Shaping an antibody against an ATP synthase subunit

The target is a Bacteroidales protein annotated as containing the N-terminal domain of the ATP synthase F1 delta/epsilon subunit, and the sequence here may be just one domain of it. The site is a set of beta strands and their flanking loops, mixing hydrophobic side chains with charged ones. All structures and binding effects below are computed, and none has been measured.

Target sequence: MSIYVELINPTKIIYKGEVDTIWLPGIVSPFQVLPNHAPLLSVLDKGTIKIKINDQFKNFDIDGGIVEVKNNKLRVLID

Starting antibody Fv: VH: DVQLQESGPSLVKPSQTLSLTCSVTGDSISEGYWSWIRKFPGNRLEYMGYVDYEGDTNYNPSLKSRISITRDTSKNQYYLDLNSVTTEDTATYYCANLLLTYWGQGTLVTVSA VL: DIVLTQSPATLSVTPGNSVSLSCRASQSISRALHWYQQKSHESPRLLIKYASRRASGIPSRFRGRGRGTRFRLSINSVETEDFGMYFCQQASVDPTTFGGGTKLEIK

Backbone model:
């Protein structure tokens, strides 16, 4: 199963694709989002977004932002 | 640089629909999240809602079903419609991005008979 | 909705003195609190994000701190350009909400 992910800075999408899972630097603590997660709008701290695609990982360092999860899509608005 | 500018009527009668336009320059609205905020007399700020780049919306429940936010990517504009206004909707209306890092200058809309 | 209570409502200060503005949340919002300045006839301007991080171009005399439910914005050596309204915003829980504001005015 997969979840569609987009990482967006204020002006353009800098990453998009189907991923197995994603870890996010939540303002309280890091958290993981799996496919078919319930709707969520949450604040992100400075930290690293980690994406797993099959057996590979991609990392994106951010200064903060907002994550929106709905309809099996996850979008991060990066500061 | 991204700039936002509100436009629309400054006076609206009670029971009418308040309609505003936000014109965005310096970047495309087609990949962003775009919001409306209002400031009442007495300086109370209220977040109204946003539209995402697929046209889906998220509205403040306090506005119930009176609010509609739409966009036209070919004009690089997005819009606010607020139905069935009363004098309590008199406010300065701002367009802004979702993260509230870019704001328009604001436009005062007075609701009066 | 999360209620943000700002105090005092009005703060009179002589330029050169330092002040502290308070924002209290009705429930914990961690560090998801932002501060804005709004001068007369201007749009709000982001000062502090995430309780303590100054936005780009904000002078170091502006300092934010706090976590959970209690937050403060400090302005060391207030300058004449600092007078205006100050708002806190919580970004932890949808819908985002704002405090009622503190007016900083010349004494």

Binder residues are marked HC for the heavy chain or LC for the light chain, and unmarked residues belong to the target. Numbering runs sequentially along each chain and follows no antibody scheme. The site's strands display hydrophobic I8, I13, L41, V43, I66 and L77 alongside charged E6, K12, E68 and R75, while its loops contribute P10, I27, D45 and D79. Each variant is built on the current lead and compared with it, beginning with the starting antibody.

The first variant changes E to R at HC position 54, R to S at LC position 31 and Y to D at LC position 50. It is predicted to impair binding. No reliable pose emerges, so only the old contacts offer clues. HC E54 forms salt bridges with K73 and R75, LC R31 pairs with D45, and LC Y50 lies against I27 and V43 while hydrogen bonding to D79. The mutations remove those charge pairs and could set like charges side by side, a plausible reason for the loss.

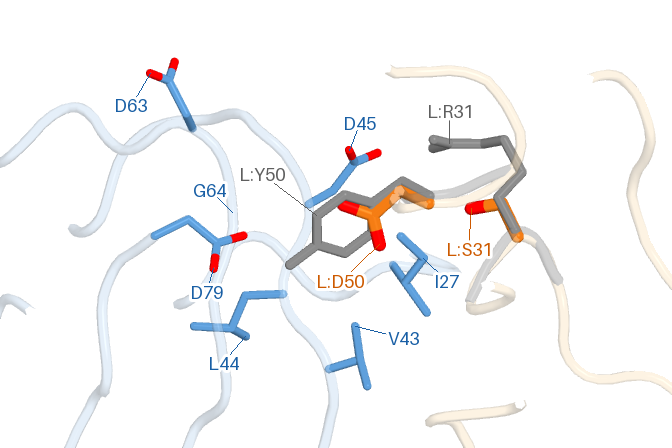
LC Y to D at position 50 and R to S at position 31, laid onto the earlier pose near I27, V43, D45 and D79, with old side chains gray, new ones orange and target residues blue. The close-ups each come from a single predicted structure, whose polar contacts are dashed; the discussion ignores those that don't recur across predictions.

Next come three HC mutations: Y to F at position 33, Y to H at position 53 and E to D at position 54. Together they are predicted to be harmful, and the complex cannot be modelled with confidence. Phenylalanine lacks the hydroxyl that HC Y33 offers E68, histidine is smaller than the tyrosine covering I8 and I13, and aspartate has less reach toward K73 and R75. Any of these could contribute.

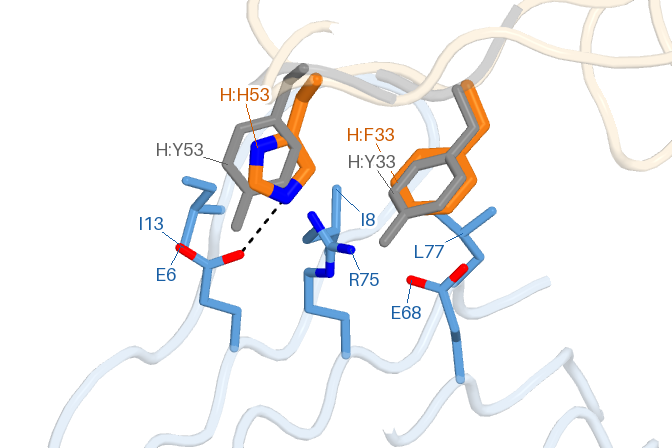
HC Y to H at position 53 and Y to F at position 33, with E6, I8, I13, E68, R75 and L77.

Changing E to L at HC position 31, D to L at LC position 94 and P to Q at LC position 95 is predicted to be harmless, though no help. HC L31 still touches I13 but gives up K12 and a hydrogen bond to the I13 backbone. LC L94 meets L41, as the aspartate does, and neither residue at LC position 95 holds a steady contact. The starting antibody stays in place.

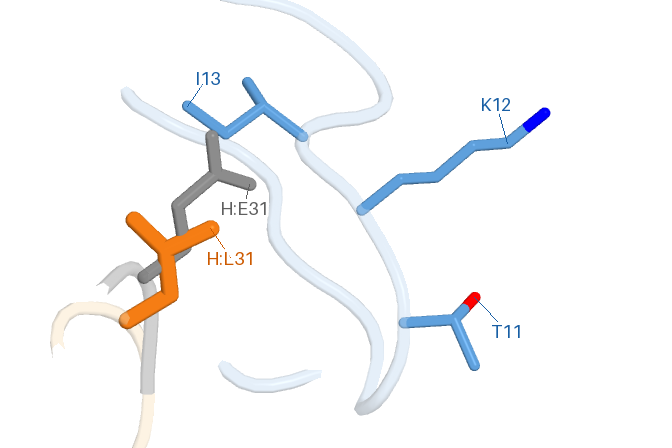
HC E to L at position 31, with T11, K12 and I13.

Another HC variant takes D to H at position 27, E to R at position 31 and D to R at position 56. Predicted binding suffers, and no trustworthy pose is found. In the lead, these positions sit by T11, by K12 and I13, and at the fringe of K70, respectively. Putting arginines near the target's lysines may cause repulsion.

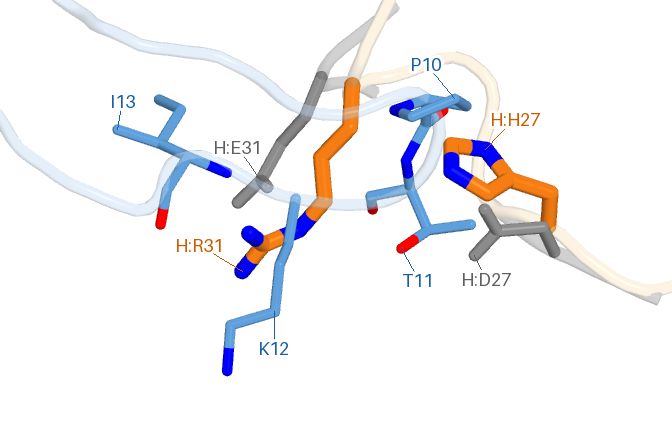
HC E to R at position 31 and D to H at position 27, laid onto the earlier pose beside P10, T11, K12 and I13.

With Y to L at HC position 53, L to M at HC position 99 and R to N at LC position 53, predicted binding is about unchanged. HC L53 keeps only a contact with R75, losing the tyrosine's hydrogen bonds and its hold on I8 and I13. HC M99 trades L77 for G65 while staying on I66, and LC N53 lets go of D45 and D63. The contacts do not explain why these losses cost so little.

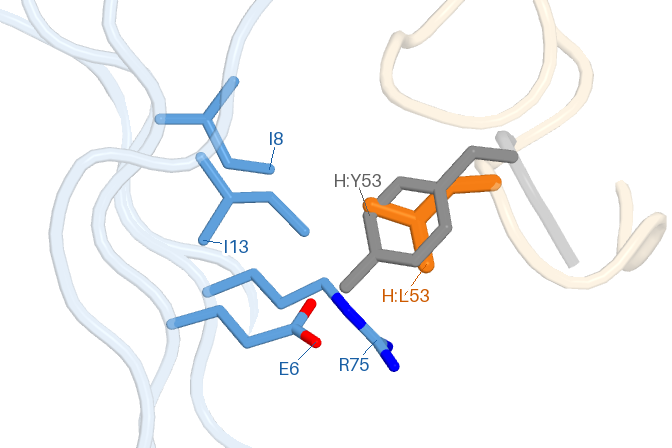
HC Y to L at position 53, with E6, I8, I13 and R75.

The next variant combines HC D to N at position 27, E to M at position 31 and L to F at position 99 with LC D to L at position 94. It is predicted to improve binding and becomes the current lead. Where leucine touches I66 and L77, HC F99 also reaches G65, I78 and D79. HC M31 lies along T11, K12 and I13, LC L94 adds I66 to L41, and HC N27 only grazes P10 and T11. Fuller coverage of the hydrophobic strands is a likely explanation, although no single mutation can claim it.

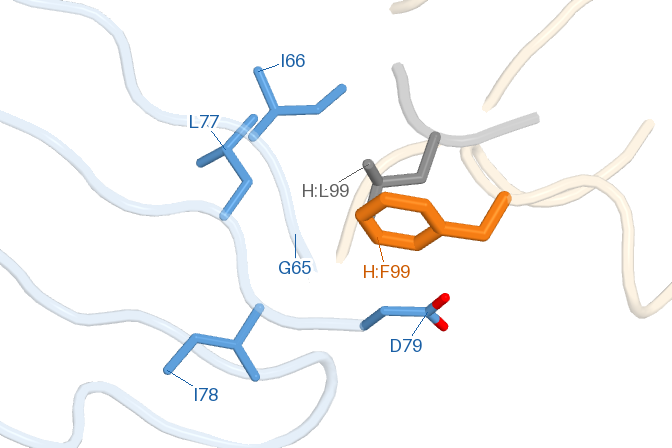
HC L to F at position 99, with G65, I66, L77, I78 and D79.

On this lead, the HC changes G to N at position 32, Y to W at position 33 and Y to H at position 53. The set is predicted to improve binding greatly, and all of it is carried forward. In the preceding lead, HC Y33 leans toward N9, P10 and L77 and hydrogen bonds to the backbone of I8 and I78. HC W33 instead spans I66, E68, R75 and L77, a surface that should suit a broad ring. HC N32 settles against P10, which glycine hardly reaches, and HC H53 keeps the hydrogen bond to E6 while touching I8 and R75. That same histidine appears in an earlier variant predicted to be harmful, a reminder that a group's result is no verdict on each member.

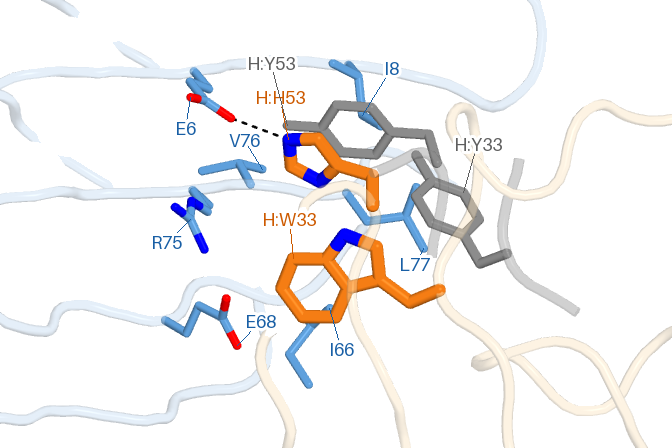
HC Y to W at position 33 and Y to H at position 53, with E6, I8, I66, E68, R75 and L77.

Mutating E to V at HC position 54, I to V at LC position 29 and S to L at LC position 92 is predicted to be helpful, making this the current lead. By now HC E54 pairs with K16 but also sits close to the negative E6. Valine keeps the contact with R75 and drops both charge interactions, so relief of repulsion may be part of the gain. LC position 29 has no lasting contact either way, and LC L92, much like the serine, only skims the surface around I27 and V43.

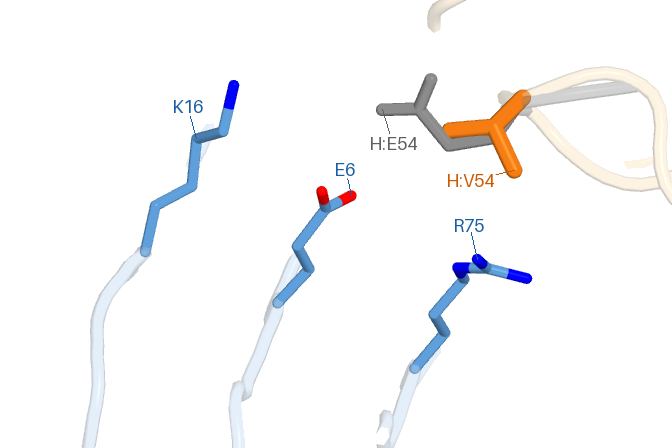
HC E to V at position 54, with E6, K16 and R75.

A further HC variant carries M to L at position 31, W to Y at position 33 and F to L at position 99. It is predicted to impair binding severely. HC L31 retains I13 but loses P10 and K12. HC Y33 gains a hydrogen bond to E68 yet leaves I66, and HC L99 withdraws from G65, L77 and I78. New hydrogen bonds from LC Y50 apparently cannot make up for the thinner packing.

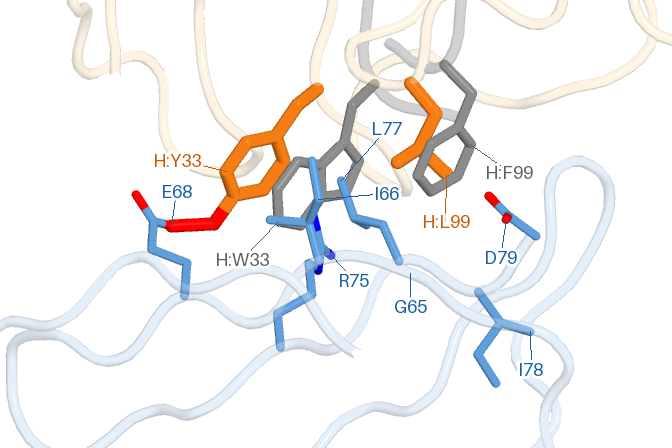
HC F to L at position 99 and W to Y at position 33, with G65, I66, E68, R75, L77 and I78.

On the LC, Y to L at position 50, R to K at position 53 and A to S at position 91 are predicted to be neutral, so the lead stands. LC L50 rests on I27 just as the tyrosine does, and LC position 91 remains marginal to V43. LC K53 loses the arginine's hydrogen bond to the D63 backbone, which suggests that bond is dispensable.

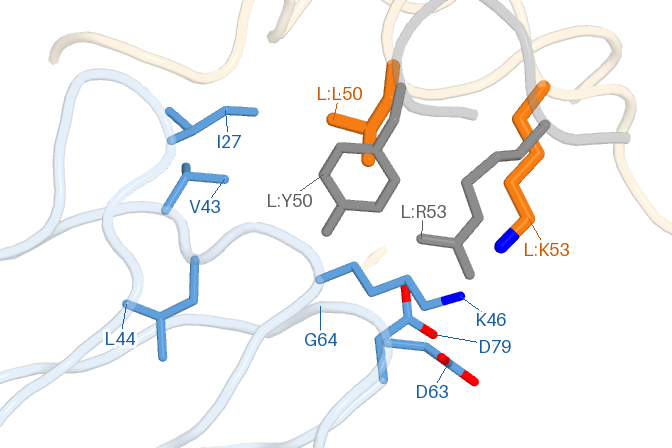
LC Y to L at position 50 and R to K at position 53, with I27, V43, D63 and D79.

Back on the HC, Y to F at position 50, D to E at position 52 and L to Y at position 98 make no real difference to predicted binding and are not kept. HC F50 cannot hydrogen bond to E68, and HC E52 loses the salt bridge to R75 while remaining near E68. HC Y98 covers I66 and L77 as leucine does, and HC W33 shifts from E68 and R75 toward L41. This polar network seems to have some slack.

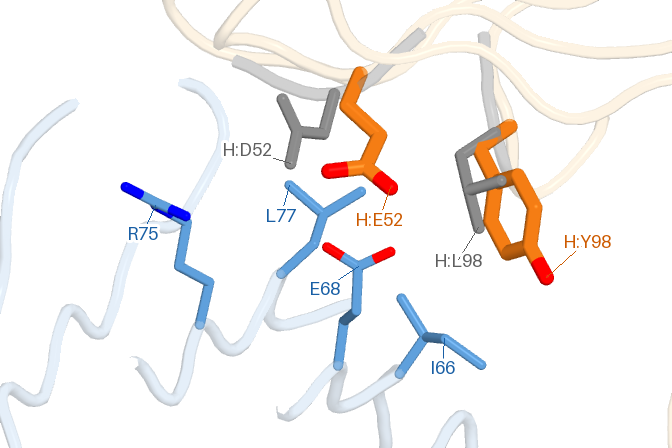
HC L to Y at position 98 and D to E at position 52, with I66, E68, R75 and L77.

The combination of F to P at HC position 99, L to D at LC position 92 and L to G at LC position 94 is predicted to be harmful. HC P99 merely brushes D79, abandoning the phenylalanine's patch around I66 and L77. LC G94 has no side chain to offer L41, and LC D92 puts a charge near I27. Lost hydrophobic contact is the simplest reading.

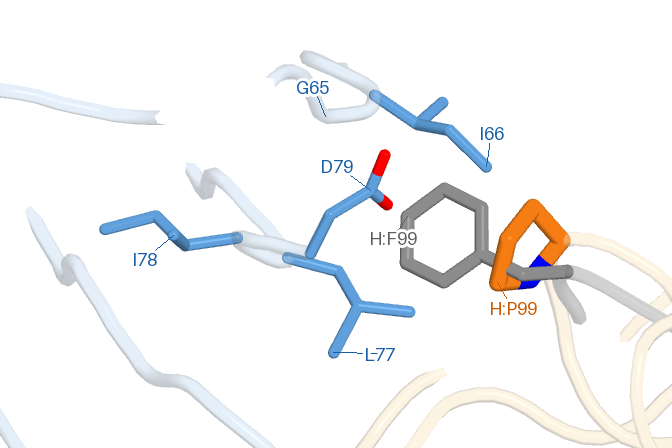
HC F to P at position 99, with G65, I66, L77, I78 and D79.

When HC M to S at position 31 and D to K at position 56 join LC R to Q at position 31 and Y to T at position 50, predicted binding falls sharply. HC S31 touches P10 but no longer K12 or I13. HC K56 turns a salt bridge with R75 into a meeting of positive charges. LC Q31 forfeits the salt bridge to D45, although LC R53 picks one up, and LC T50 scarcely reaches I27. Both packing and charge probably play a part.

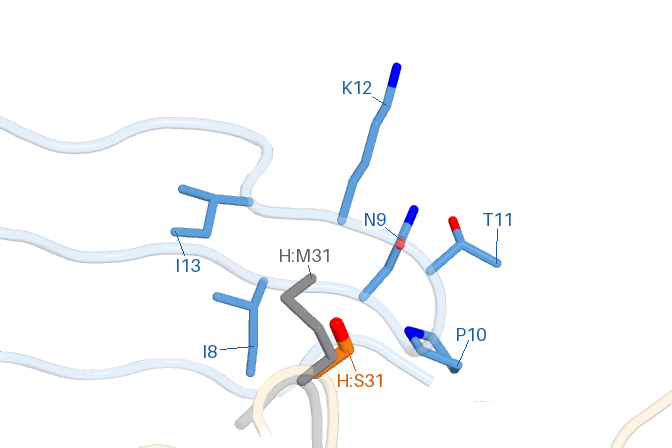
HC M to S at position 31, with P10, K12 and I13.

Three HC mutations follow: N to Y at position 32, H to N at position 53 and N to Y at position 58. They are predicted to be very harmful. HC Y32 actually gains contacts, adding N9, L77 and a hydrogen bond to the I78 backbone. However, HC N53 loses the hydrogen bond to E6 and most of its contact with I8 and R75, while HC Y58 finds no steady partner. HC M31 also leaves P10 and HC Y50 releases E68, so the bulky ring at HC position 32 may be displacing its neighbours.

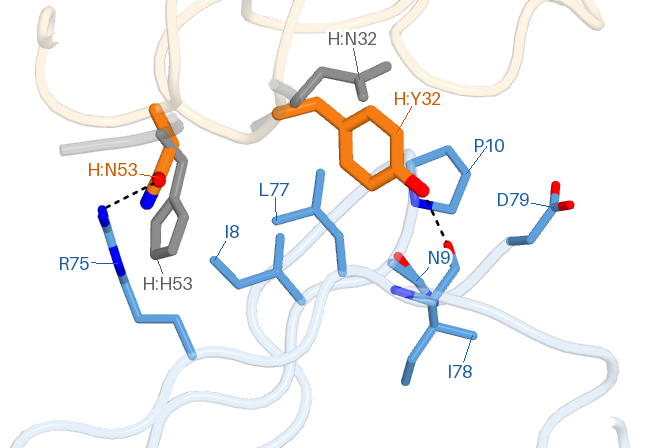
HC N to Y at position 32 and H to N at position 53, with I8, N9, P10, R75, L77 and I78.

Changing the HC from M to P at position 31, W to Y at position 33, V to E at position 54 and F to I at position 99 is predicted to weaken binding substantially. HC P31 gains I8 but loses P10 and K12, HC Y33 again misses I66, and HC I99 holds only I66 and D79. HC E54 forms salt bridges with K73 and R75, yet these seemingly do not offset shrinking both large aromatics.

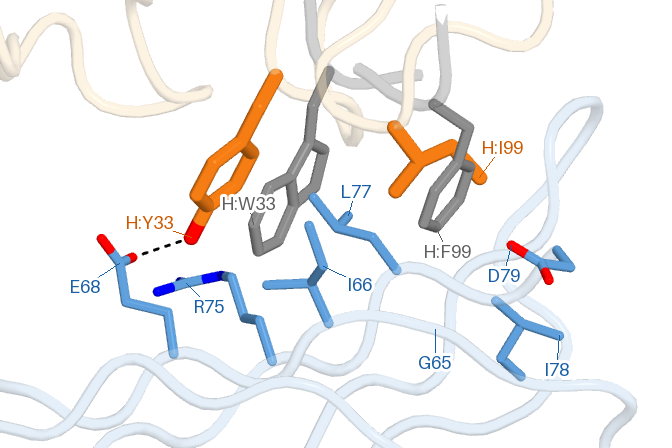
HC F to I at position 99 and W to Y at position 33, with G65, I66, E68, R75, L77 and I78.

The best design overall is the lead that introduces HC V54. It differs from the start by HC N27, M31, N32, W33, H53, V54 and F99 and by LC V29, L92 and L94. Its interface is modelled with confidence, and it is predicted to bind far better than the starting antibody.

Final sequence: VH: DVQLQESGPSLVKPSQTLSLTCSVTGNSISMNWWSWIRKFPGNRLEYMGYVDHVGDTNYNPSLKSRISITRDTSKNQYYLDLNSVTTEDTATYYCANLFLTYWGQGTLVTVSA VL: DIVLTQSPATLSVTPGNSVSLSCRASQSVSRALHWYQQKSHESPRLLIKYASRRASGIPSRFRGRGRGTRFRLSINSVETEDFGMYFCQQALVLPTTFGGGTKLEIK

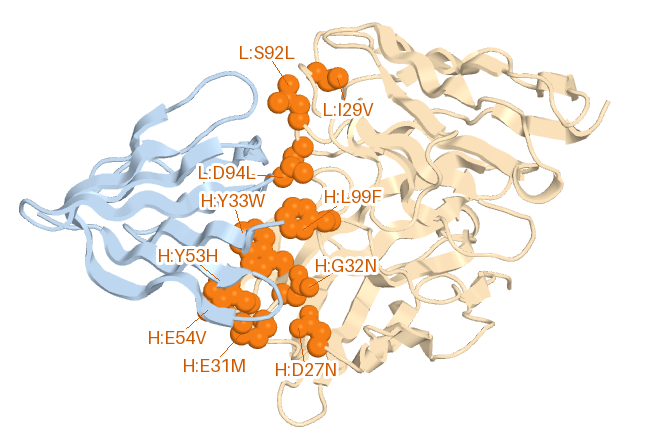
The whole final complex, with the target pale blue, the binder pale orange and side chains that differ from the start shown as orange spheres.

Above all, the predictions favor broad coverage of the target's I66 and L77, by tryptophan at HC position 33 and phenylalanine at HC position 99, with leucine or tyrosine alongside at HC position 98. They also favor a long, flexible methionine at HC position 31 across P10, K12 and I13, a compact asparagine at HC position 32, and, in this setting, histidine at HC position 53 toward E6 and valine at HC position 54 against R75. On the LC, hydrophobic side chains at positions 50 and 94 suit I27 and L41. The charge pairings worth keeping appear to be HC D56 with R75 and LC R31 with D45.

The predictions argue against shrinking the two central aromatics, placing positive charges near K12 or R75, and putting small polar residues against I27. Bulk at HC position 32 is also suspect. Because every mutation is tested in company, these preferences are inferences from combinations, and the best supported is to keep the hydrophobic strands well covered.